Mutating a nanobody against the ubiquitin-like domain of RAD23a

The target was the ubiquitin-like domain of the probable ubiquitin receptor RAD23a from Arabidopsis thaliana.

Target sequence: MKLTVKTLKGSHFEIRVLPTDTIMAVKKNIEDSQSKDNYPCGQQLLIHNGKVLKDETTLVENKVTEEGFLVVMLSKS

Starting nanobody, numbered sequentially along the chain: QVQLQESGGGLVQPGGSLRLSCAASGLDAKYYAMGWFRQAPGKEREFVAMILLSRGTADYADSVKGRFTISRDNGKNTVYLQMDSLKPEDTAVYYCAAVRLRTDPRLPYGGYMSWGQGTQVTVSS

Structure prediction before any mutation:
């Protein structure tokens, strides 16, 4: 599925994911597509409906769908 | 409807300090991040800092890291930008922004950002 990811800097991008992907796998996907210099996966926070998502959970467990979006921010930058 | 009211701008000498404030109404802090963008004359609006209201996690533009600090007051739906070691290149209109973190597929893509009217910061000798 295509998933929209918004930044807190006013930009956005799309990634291709499976509903069964873990949040850690999604973070690695973002790192690969948006550059390790900009979005190192170990520093990412992913937010859905105001909730920070846990690495070991899946997109389907968190009820993330194509109609929605994630927000990404860095925890230490 | 989210409303943002900025204050604290002014004229300051290089090396000086200012503290900007932004009070928000019409939002639930659980579902928003707040922060600051700036726009210098003839340039595009650029990101300065953002804080997640629910956790206090903050992010900064590289150009301001170590000089600017964003903070929040949990009881007032207010964020602050402490600006230290100000340089002439920090001269800009500073806009408060609120970012909606709740998904609503009916909103236009740009409809998740709310903006204040801006406050002028001028760093000049």
């Amino acid at each position: 599925m295509k998933l929209t990811v918004k930044t807190l800097k006013g930009s956005h991008f799309e990634i291709r994911v499976l509903p069964t992907d873990t949040i850690m796998a999604v973070k690695k996907n973002i790192e690969d597509s948006q550059s390790k210099d900009n979005y190192p996966c170990g520093q990412q926070l992913l937010i859905h409906n105001g909730k920070v998502l846990k690495d070991e959970t899946t997109l389907v467990e968190n009820k993330v769908t194509e109609e929605g979006f994630l927000v990404v921010m860095l925890s230490k930058s | 409807q989210v409303q943002l009211q900025e204050s604290g701008g002014g004229l300051v000498q290089p090396g000086g300090s200012l503290r900007l404030s932004c009070a928000a109404s019409g939002l639930d802090a659980k579902y928003y991040a707040m922060g600051w963008f700036r726009q210098a004359p003839g340039k595009e609006r650029e990101f300065v800092a953002m804080i997640l209201l629910s956790r206090g996690t903050a992010d900064y533009a590289d150009s301001v890291k170590g000089r600017f600090t964003i903070s929040r007051d949990n009881g007032k739906n207010t964020v602050y930008l402490q600006m230290d070691s100000l340089k002439p290149e920090d001269t800009a209109v500073y806009y408060c922004a609120a970012v909606r973190l709740r998904t609503d597929p009916r909103l236009p893509y740009g409809g998740y950002m709310s903006w204040g009217q801006g406050t002028q910061v001028t760093v000049s000798s």

All structures and outcomes here were computed, and no statement about binding has been tested by experiment.

1. The first mutant was Y31W+R55L. The binder's Y31, in CDR1, lay against target N49, and its R55, in CDR2, against target V52. Predicted affinity was lower, and the starting design remained the current lead. The mutant could not be placed reliably on the target, so its contacts are unknown. Tryptophan may have been too bulky, or leucine too short to replace the arginine.

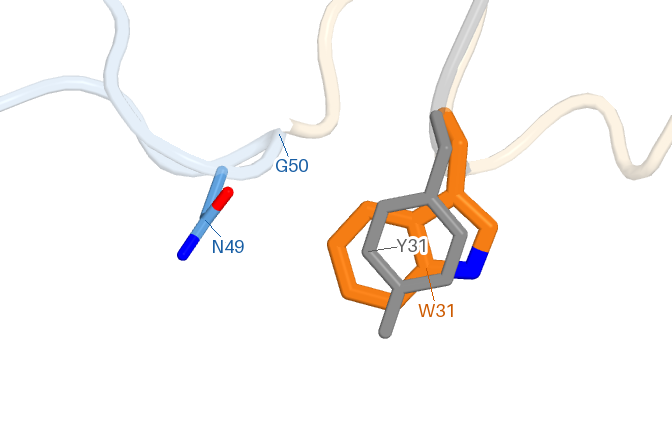
Y31W near target N49 and G50, with the old side chain in gray, the new one in orange and target residues in blue. Throughout, dashed lines are the polar contacts of just the one model drawn; the text goes by what most predictions agree on, which may be fewer bonds.

2. L52V+Y109V shrank two binder side chains. L52 in CDR2 rested on target I47 and M73, while Y109 in CDR3 touched target K6 and H12, hydrogen-bonding to the latter. The calculation strongly disfavored the pair and gave no dependable complex. Valine may not reach the hydrophobic strand residues as leucine did, although the two changes cannot be separated.

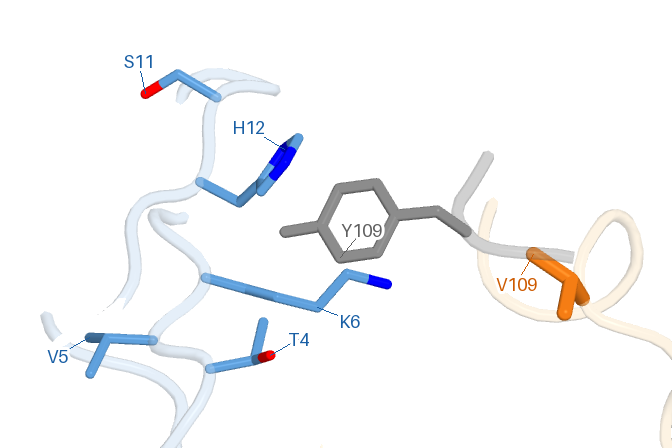
Y109V laid onto the earlier pose, near target T4, K6 and H12.

3. V99L+L101M altered the hydrophobic part of CDR3. V99 contacted target L8, and L101 sat on target I47 and V71 while forming a backbone-to-backbone hydrogen bond with target N49. Predicted affinity came out lower, with the binding mode unresolved. Both replacements are nonpolar but longer, which suggests that shape matters here as well as hydrophobicity.

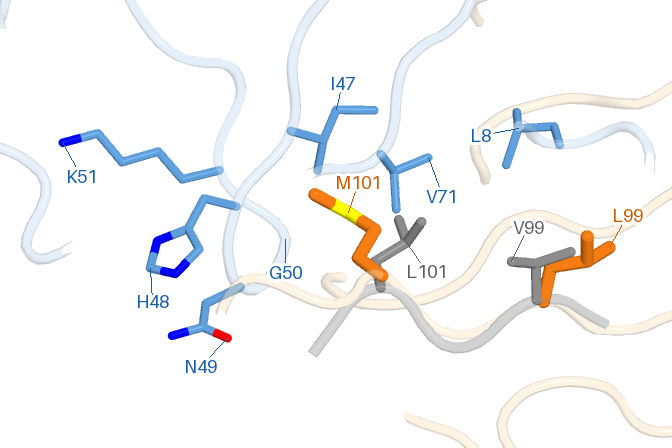
L101M and V99L laid onto the earlier pose, near target L8, I47 and V71.

4. Y31S+D59S put serine in place of the tyrosine beside target N49 and the CDR2 aspartate touching target L74. This mutant had much lower predicted affinity and no well-defined position on the target. Serine offers little surface, so either contact could have been lost.

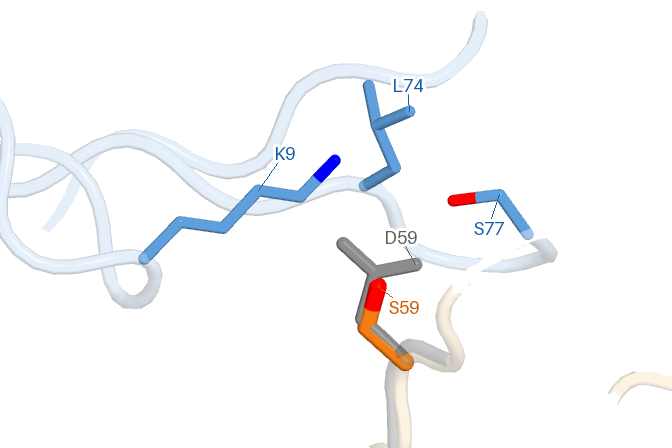
D59S laid onto the earlier pose, near target K9, L74 and S77.

5. M50L+Y109E changed the CDR2 methionine lying against target L8 and the tyrosine at target K6 and H12. It was disfavored by the calculation. No trustworthy structure emerged to show whether the glutamate approached the lysine. Branched leucine may fit around target L8 less easily than flexible methionine, but it was not tested alone.

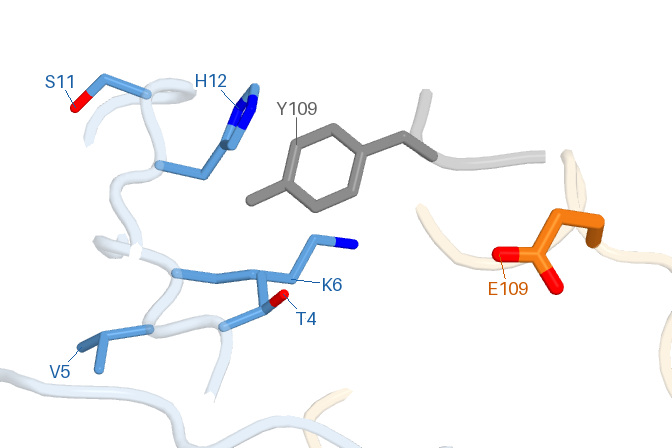
Y109E laid onto the earlier pose, near target T4, K6 and H12.

6. Both changes in P105F+Y112E fell in CDR3, where P105 made no consistent contact and Y112 leaned on target K6 and F69. Predicted affinity was far lower, and the docking was uncertain. Proline restricts backbone geometry, so replacing it may have reshaped the loop; glutamate is also a poor substitute for a ring beside a phenylalanine.

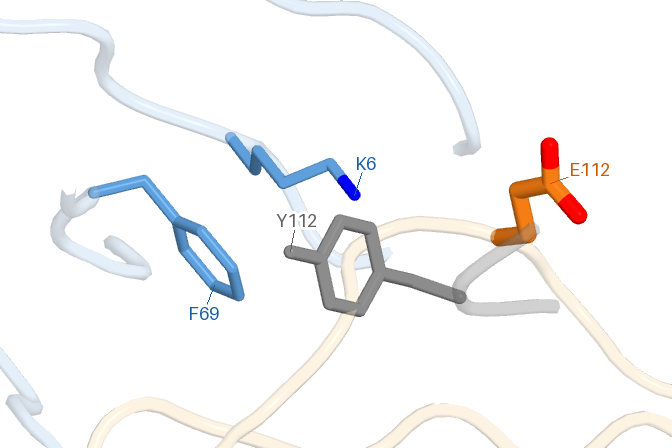
Y112E laid onto the earlier pose, near target K6 and F69.

7. L101E+Y109Q placed polar residues at the leucine covering target I47 and V71 and at the tyrosine bonded to target H12. The result was lower predicted affinity, without a credible binding mode. Burying a carboxylate against aliphatic side chains is usually costly, which makes L101E a plausible cause.

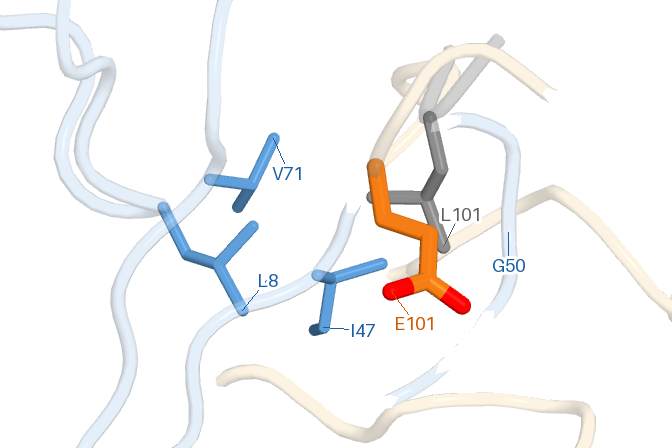
L101E laid onto the earlier pose, near target L8, I47 and V71.

8. Y31L+R55K returned to the binder residues touching target N49 and V52. The calculation disfavored it heavily and did not settle on a complex. Lysine kept the positive charge and leucine some nonpolar bulk, so the flat shape of the tyrosine ring or the guanidinium group may have mattered at one site or both.

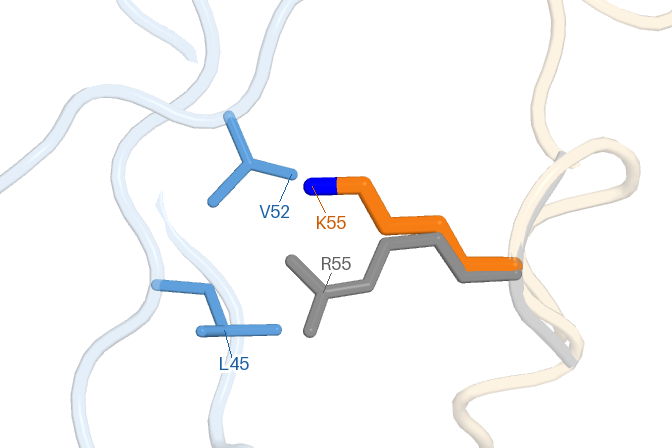
R55K laid onto the earlier pose, near target L45 and V52.

9. R55Q+D59N neutralized two CDR2 residues, which contacted target V52 and L74 respectively. Predicted affinity was lower than for the current lead, and the orientation was unclear. Neither old residue had a salt bridge to the target, so the contacts offer no clear explanation.

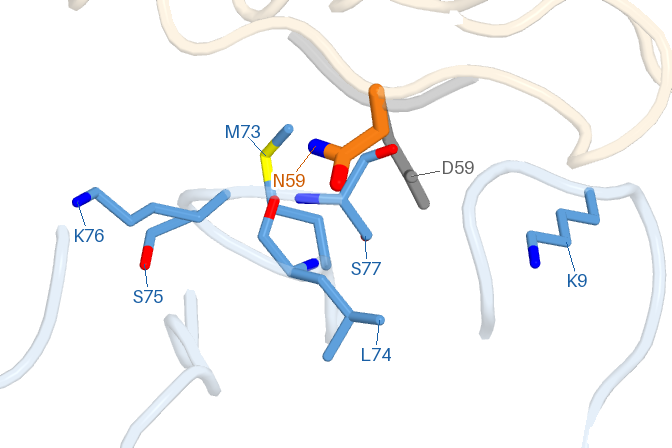
D59N laid onto the earlier pose, near target K9, L74 and K76.

10. L101V+Y112F shortened the side chain on target I47 and V71 and removed the hydroxyl from the ring on target K6 and F69. Predicted affinity was much lower, with no reliable placement. The tyrosine had shown no hydrogen bond to the target, so valine's shorter reach is the easier explanation, though an unproven one.

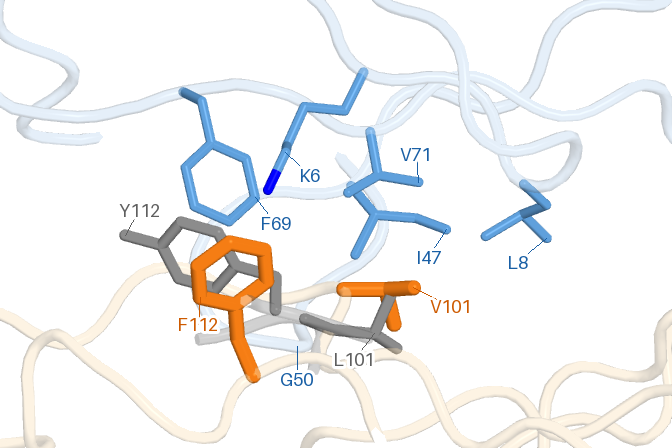
Y112F and L101V laid onto the earlier pose, near target K6, I47, F69 and V71.

11. L52N+V99L changed the binder's contact with target I47 and M73 and its valine beside target L8. The combination was disfavored by the calculation, and its interface remained undefined. Asparagine is about leucine's size, but its amide would find little to bond with on that greasy patch. V99L, shared with mutant 3, may also have contributed.

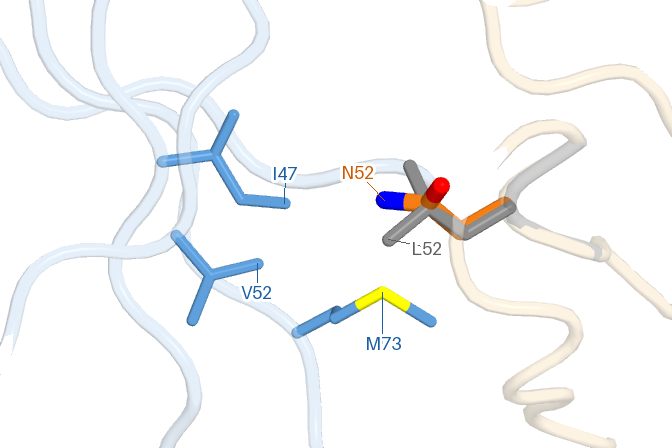
L52N laid onto the earlier pose, near target I47, V52 and M73.

12. D59P+Y109H replaced the aspartate at target L74 and the tyrosine at target K6 and H12. Far lower predicted affinity followed, and no convincing complex was found. Proline lacks a backbone NH and could have distorted the end of CDR2, leaving the histidine's effect unknown.

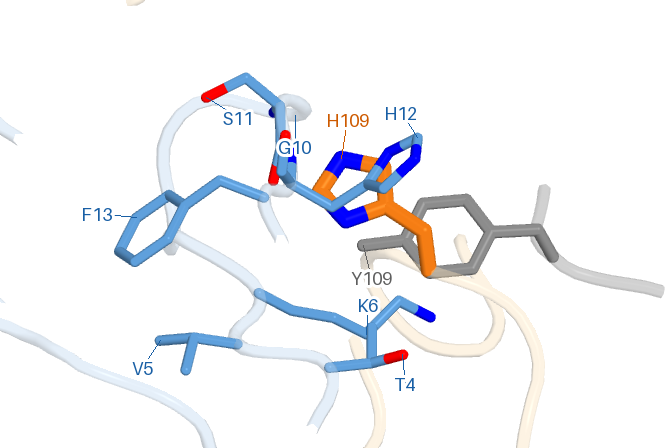
Y109H laid onto the earlier pose, near target K6, S11 and H12.

13. In T103V+Y112L, the original CDR3 threonine hydrogen-bonded to target N49 through both backbone and side chain and touched target G68 and F69. Y112 lay on target K6 and F69. The calculation disfavored the mutant and could not position it with assurance. Valine has threonine's shape without its hydroxyl, so a lost polar contact is plausible, as is poorer packing by the leucine.

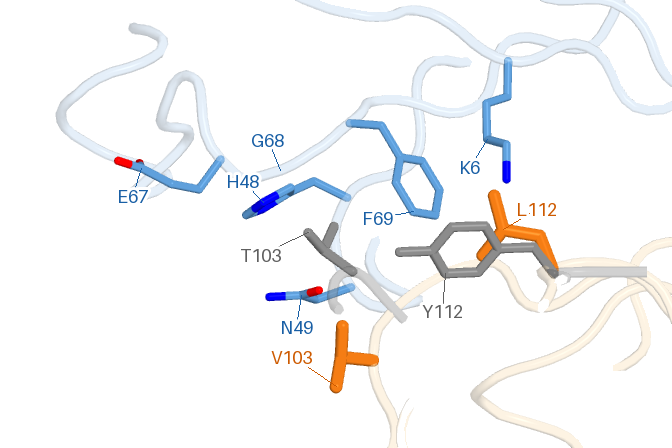
T103V and Y112L laid onto the earlier pose, near target K6, N49 and F69.

14. R100N+T103N introduced two asparagines into CDR3. R100 only grazed target F69, whereas T103 was hydrogen-bonded to target N49. Predicted affinity was higher, and this mutant became the current lead. N100 made no persistent contact. N103 kept the backbone bond to target N49, lay against target N49 and F69, and added a hydrogen bond to the F69 backbone. Meanwhile, binder Y109 lost its bond to target H12, and binder Y112 left target F69. The new backbone contact may have helped, as may removing a positive charge from a loop facing target K6.

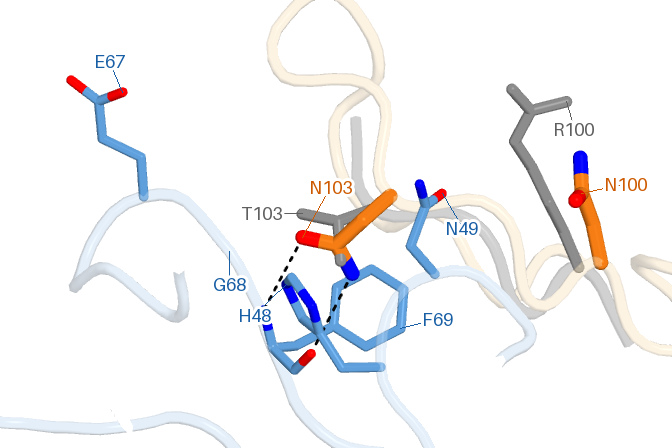
T103N and R100N near target N49, G68 and F69.

15. A58P+R102V was made on the new lead. A58 in CDR2 just brushed target M73 and L74, and R102 in CDR3 was similarly marginal at target N49 and F69. Predicted affinity was lower, so neither change was kept. Both new residues remained peripheral, but binder Y109 lost contact with target K6. Any effect was probably indirect, perhaps through loop conformation.

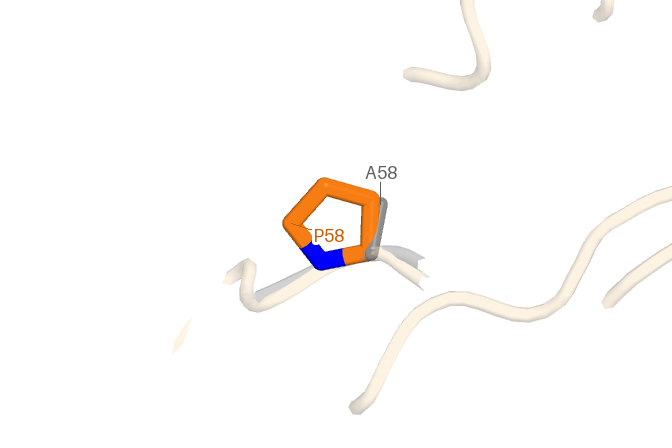
A58P, with no target residue close enough to be drawn.

16. N103T+Y109G restored the threonine, removing the asparagine that engaged target N49 and F69, and stripped the side chain from the tyrosine on target K6. The calculation strongly favored this mutant, which became the current lead with N100 retained. The binder shifted on the target. T103 now hydrogen-bonded to target K6 through backbone and side chain, and G109 had no lasting contact. Binder Y31 moved from target N49 to G50, and binder D59 gained a salt bridge with target K76. Glycine may have given CDR3 the room and flexibility to gather around target K6, which the larger replacements at 109 would not have done. Neither change was tested alone, however.

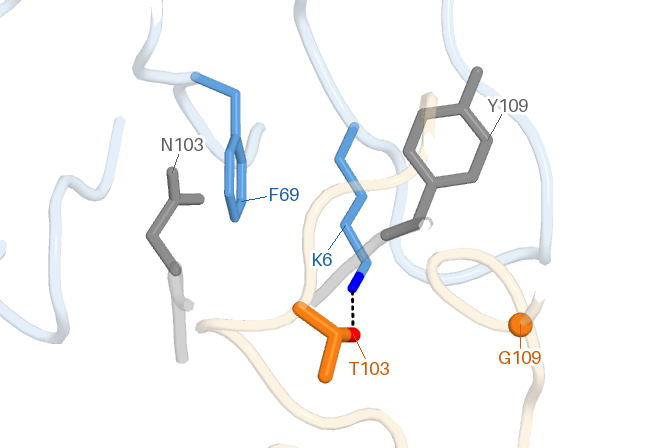
N103T and Y109G near target K6 and F69, with the old binder laid onto the new pose.

17. Y31H+V99M changed the ring now resting on target G50 and the valine against target L8. Predicted affinity was much lower, and the current lead stood. H31 made no regular contact, while M99 reached both target K6 and L8. Binder T57 gained target M73, but binder A33 lost target L8, and binder A58 and D59 lost a backbone hydrogen bond and packing, respectively, with target K76. The longer methionine may have pushed the partners out of register, consistent with both V99L mutants, and the smaller ring may have added to the loss.

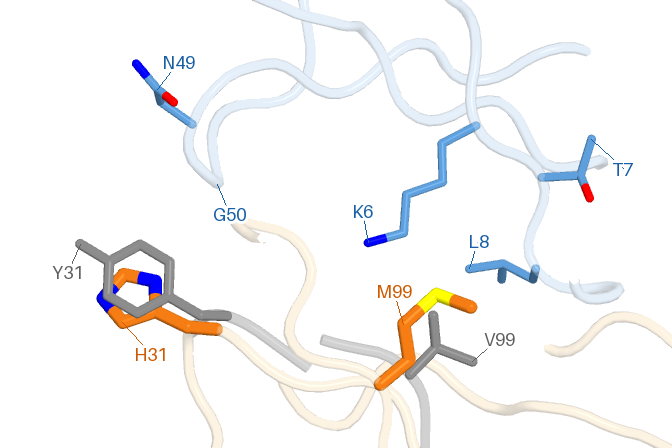
V99M and Y31H near target K6, L8, N49 and G50.

18. P105D+R106N altered the middle of CDR3. In the current lead, P105 nestled against target K6, H12 and F69, while R106 touched target T4 and hydrogen-bonded to the backbone of target E66, E67 and G68. The pair was strongly disfavored by the calculation and was dropped. D105 had no stable contact, and N106 touched only target F69. The binder shifted, returning Y31 and T103 to target N49 and breaking the salt bridge from D59 to target K76. The proline's packing and the arginine's long reach probably helped hold the newer pose, in unknown proportions.

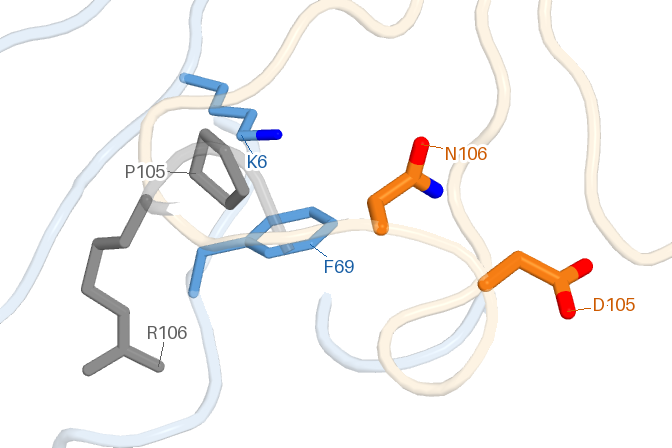
R106N and P105D near target K6 and F69, with the old binder laid onto the new pose.

19. Y31F+L101Y removed the hydroxyl from the ring on target G50 and enlarged the leucine on target V71. Predicted affinity was far lower, and the complex could not be modelled dependably. Tyrosine may be too large for the site at 101, although the missing hydroxyl at 31 could also have mattered.

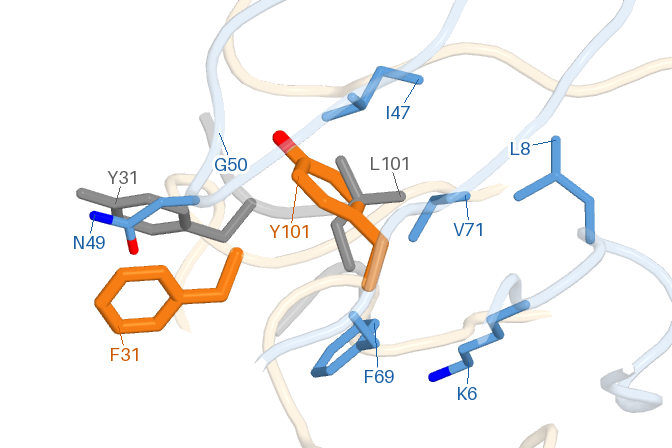
L101Y and Y31F near target I47, N49, G50 and V71.

The best design overall was mutant 16, with a confidently modelled interface and far higher predicted affinity than the start. Because position 103 returned to threonine, its net changes were only R100N+Y109G.

Final sequence: QVQLQESGGGLVQPGGSLRLSCAASGLDAKYYAMGWFRQAPGKEREFVAMILLSRGTADYADSVKGRFTISRDNGKNTVYLQMDSLKPEDTAVYYCAAVNLRTDPRLPGGGYMSWGQGTQVTVSS

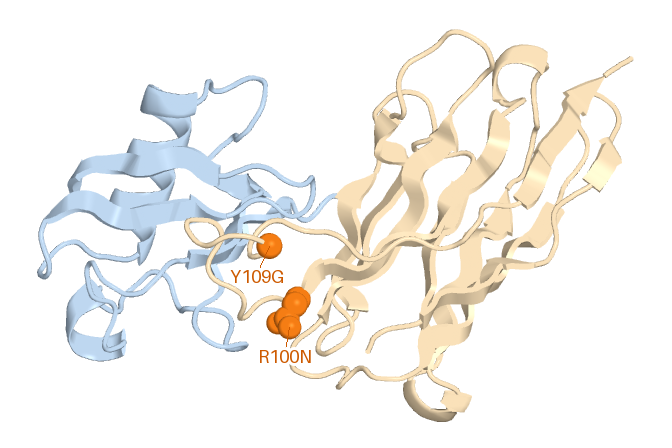
The final complex, with the target in pale blue, the binder in pale orange and side chains that differ from the start as orange spheres.

The predictions favor a binder that covers this target's hydrophobic patch with closely fitted nonpolar side chains. Binder A33, M50 and V99 surrounded target L8, binder L52 covered target I47 and M73, and binder L101 met target V71. Around them, binder Y31 lay on target G50, binder R55 on target V52, and framework F37 and F47 on target K9.

The favored polar contacts center on two target lysines. Target K6 took hydrogen bonds from the backbones of binder N100, T103 and G110 and from the T103 side chain, an arrangement seen with glycine at 109. Target K76 paired with the acidic binder residues D59 and D62 and hydrogen-bonded to the backbone at binder A58 and Y60. The calculation also favored keeping proline at binder 105, against target K6, H12 and F69, and arginine at 106, reaching the backbone of target E66 to G68.

The predictions argue against enlarging binder V99, resizing or adding polarity to L52 and L101, removing the acid at 59, and replacing Y31, R55 or the P105 and R106 pair. Every mutant carried two changes, so these preferences are inferences from pairs rather than verdicts on single residues.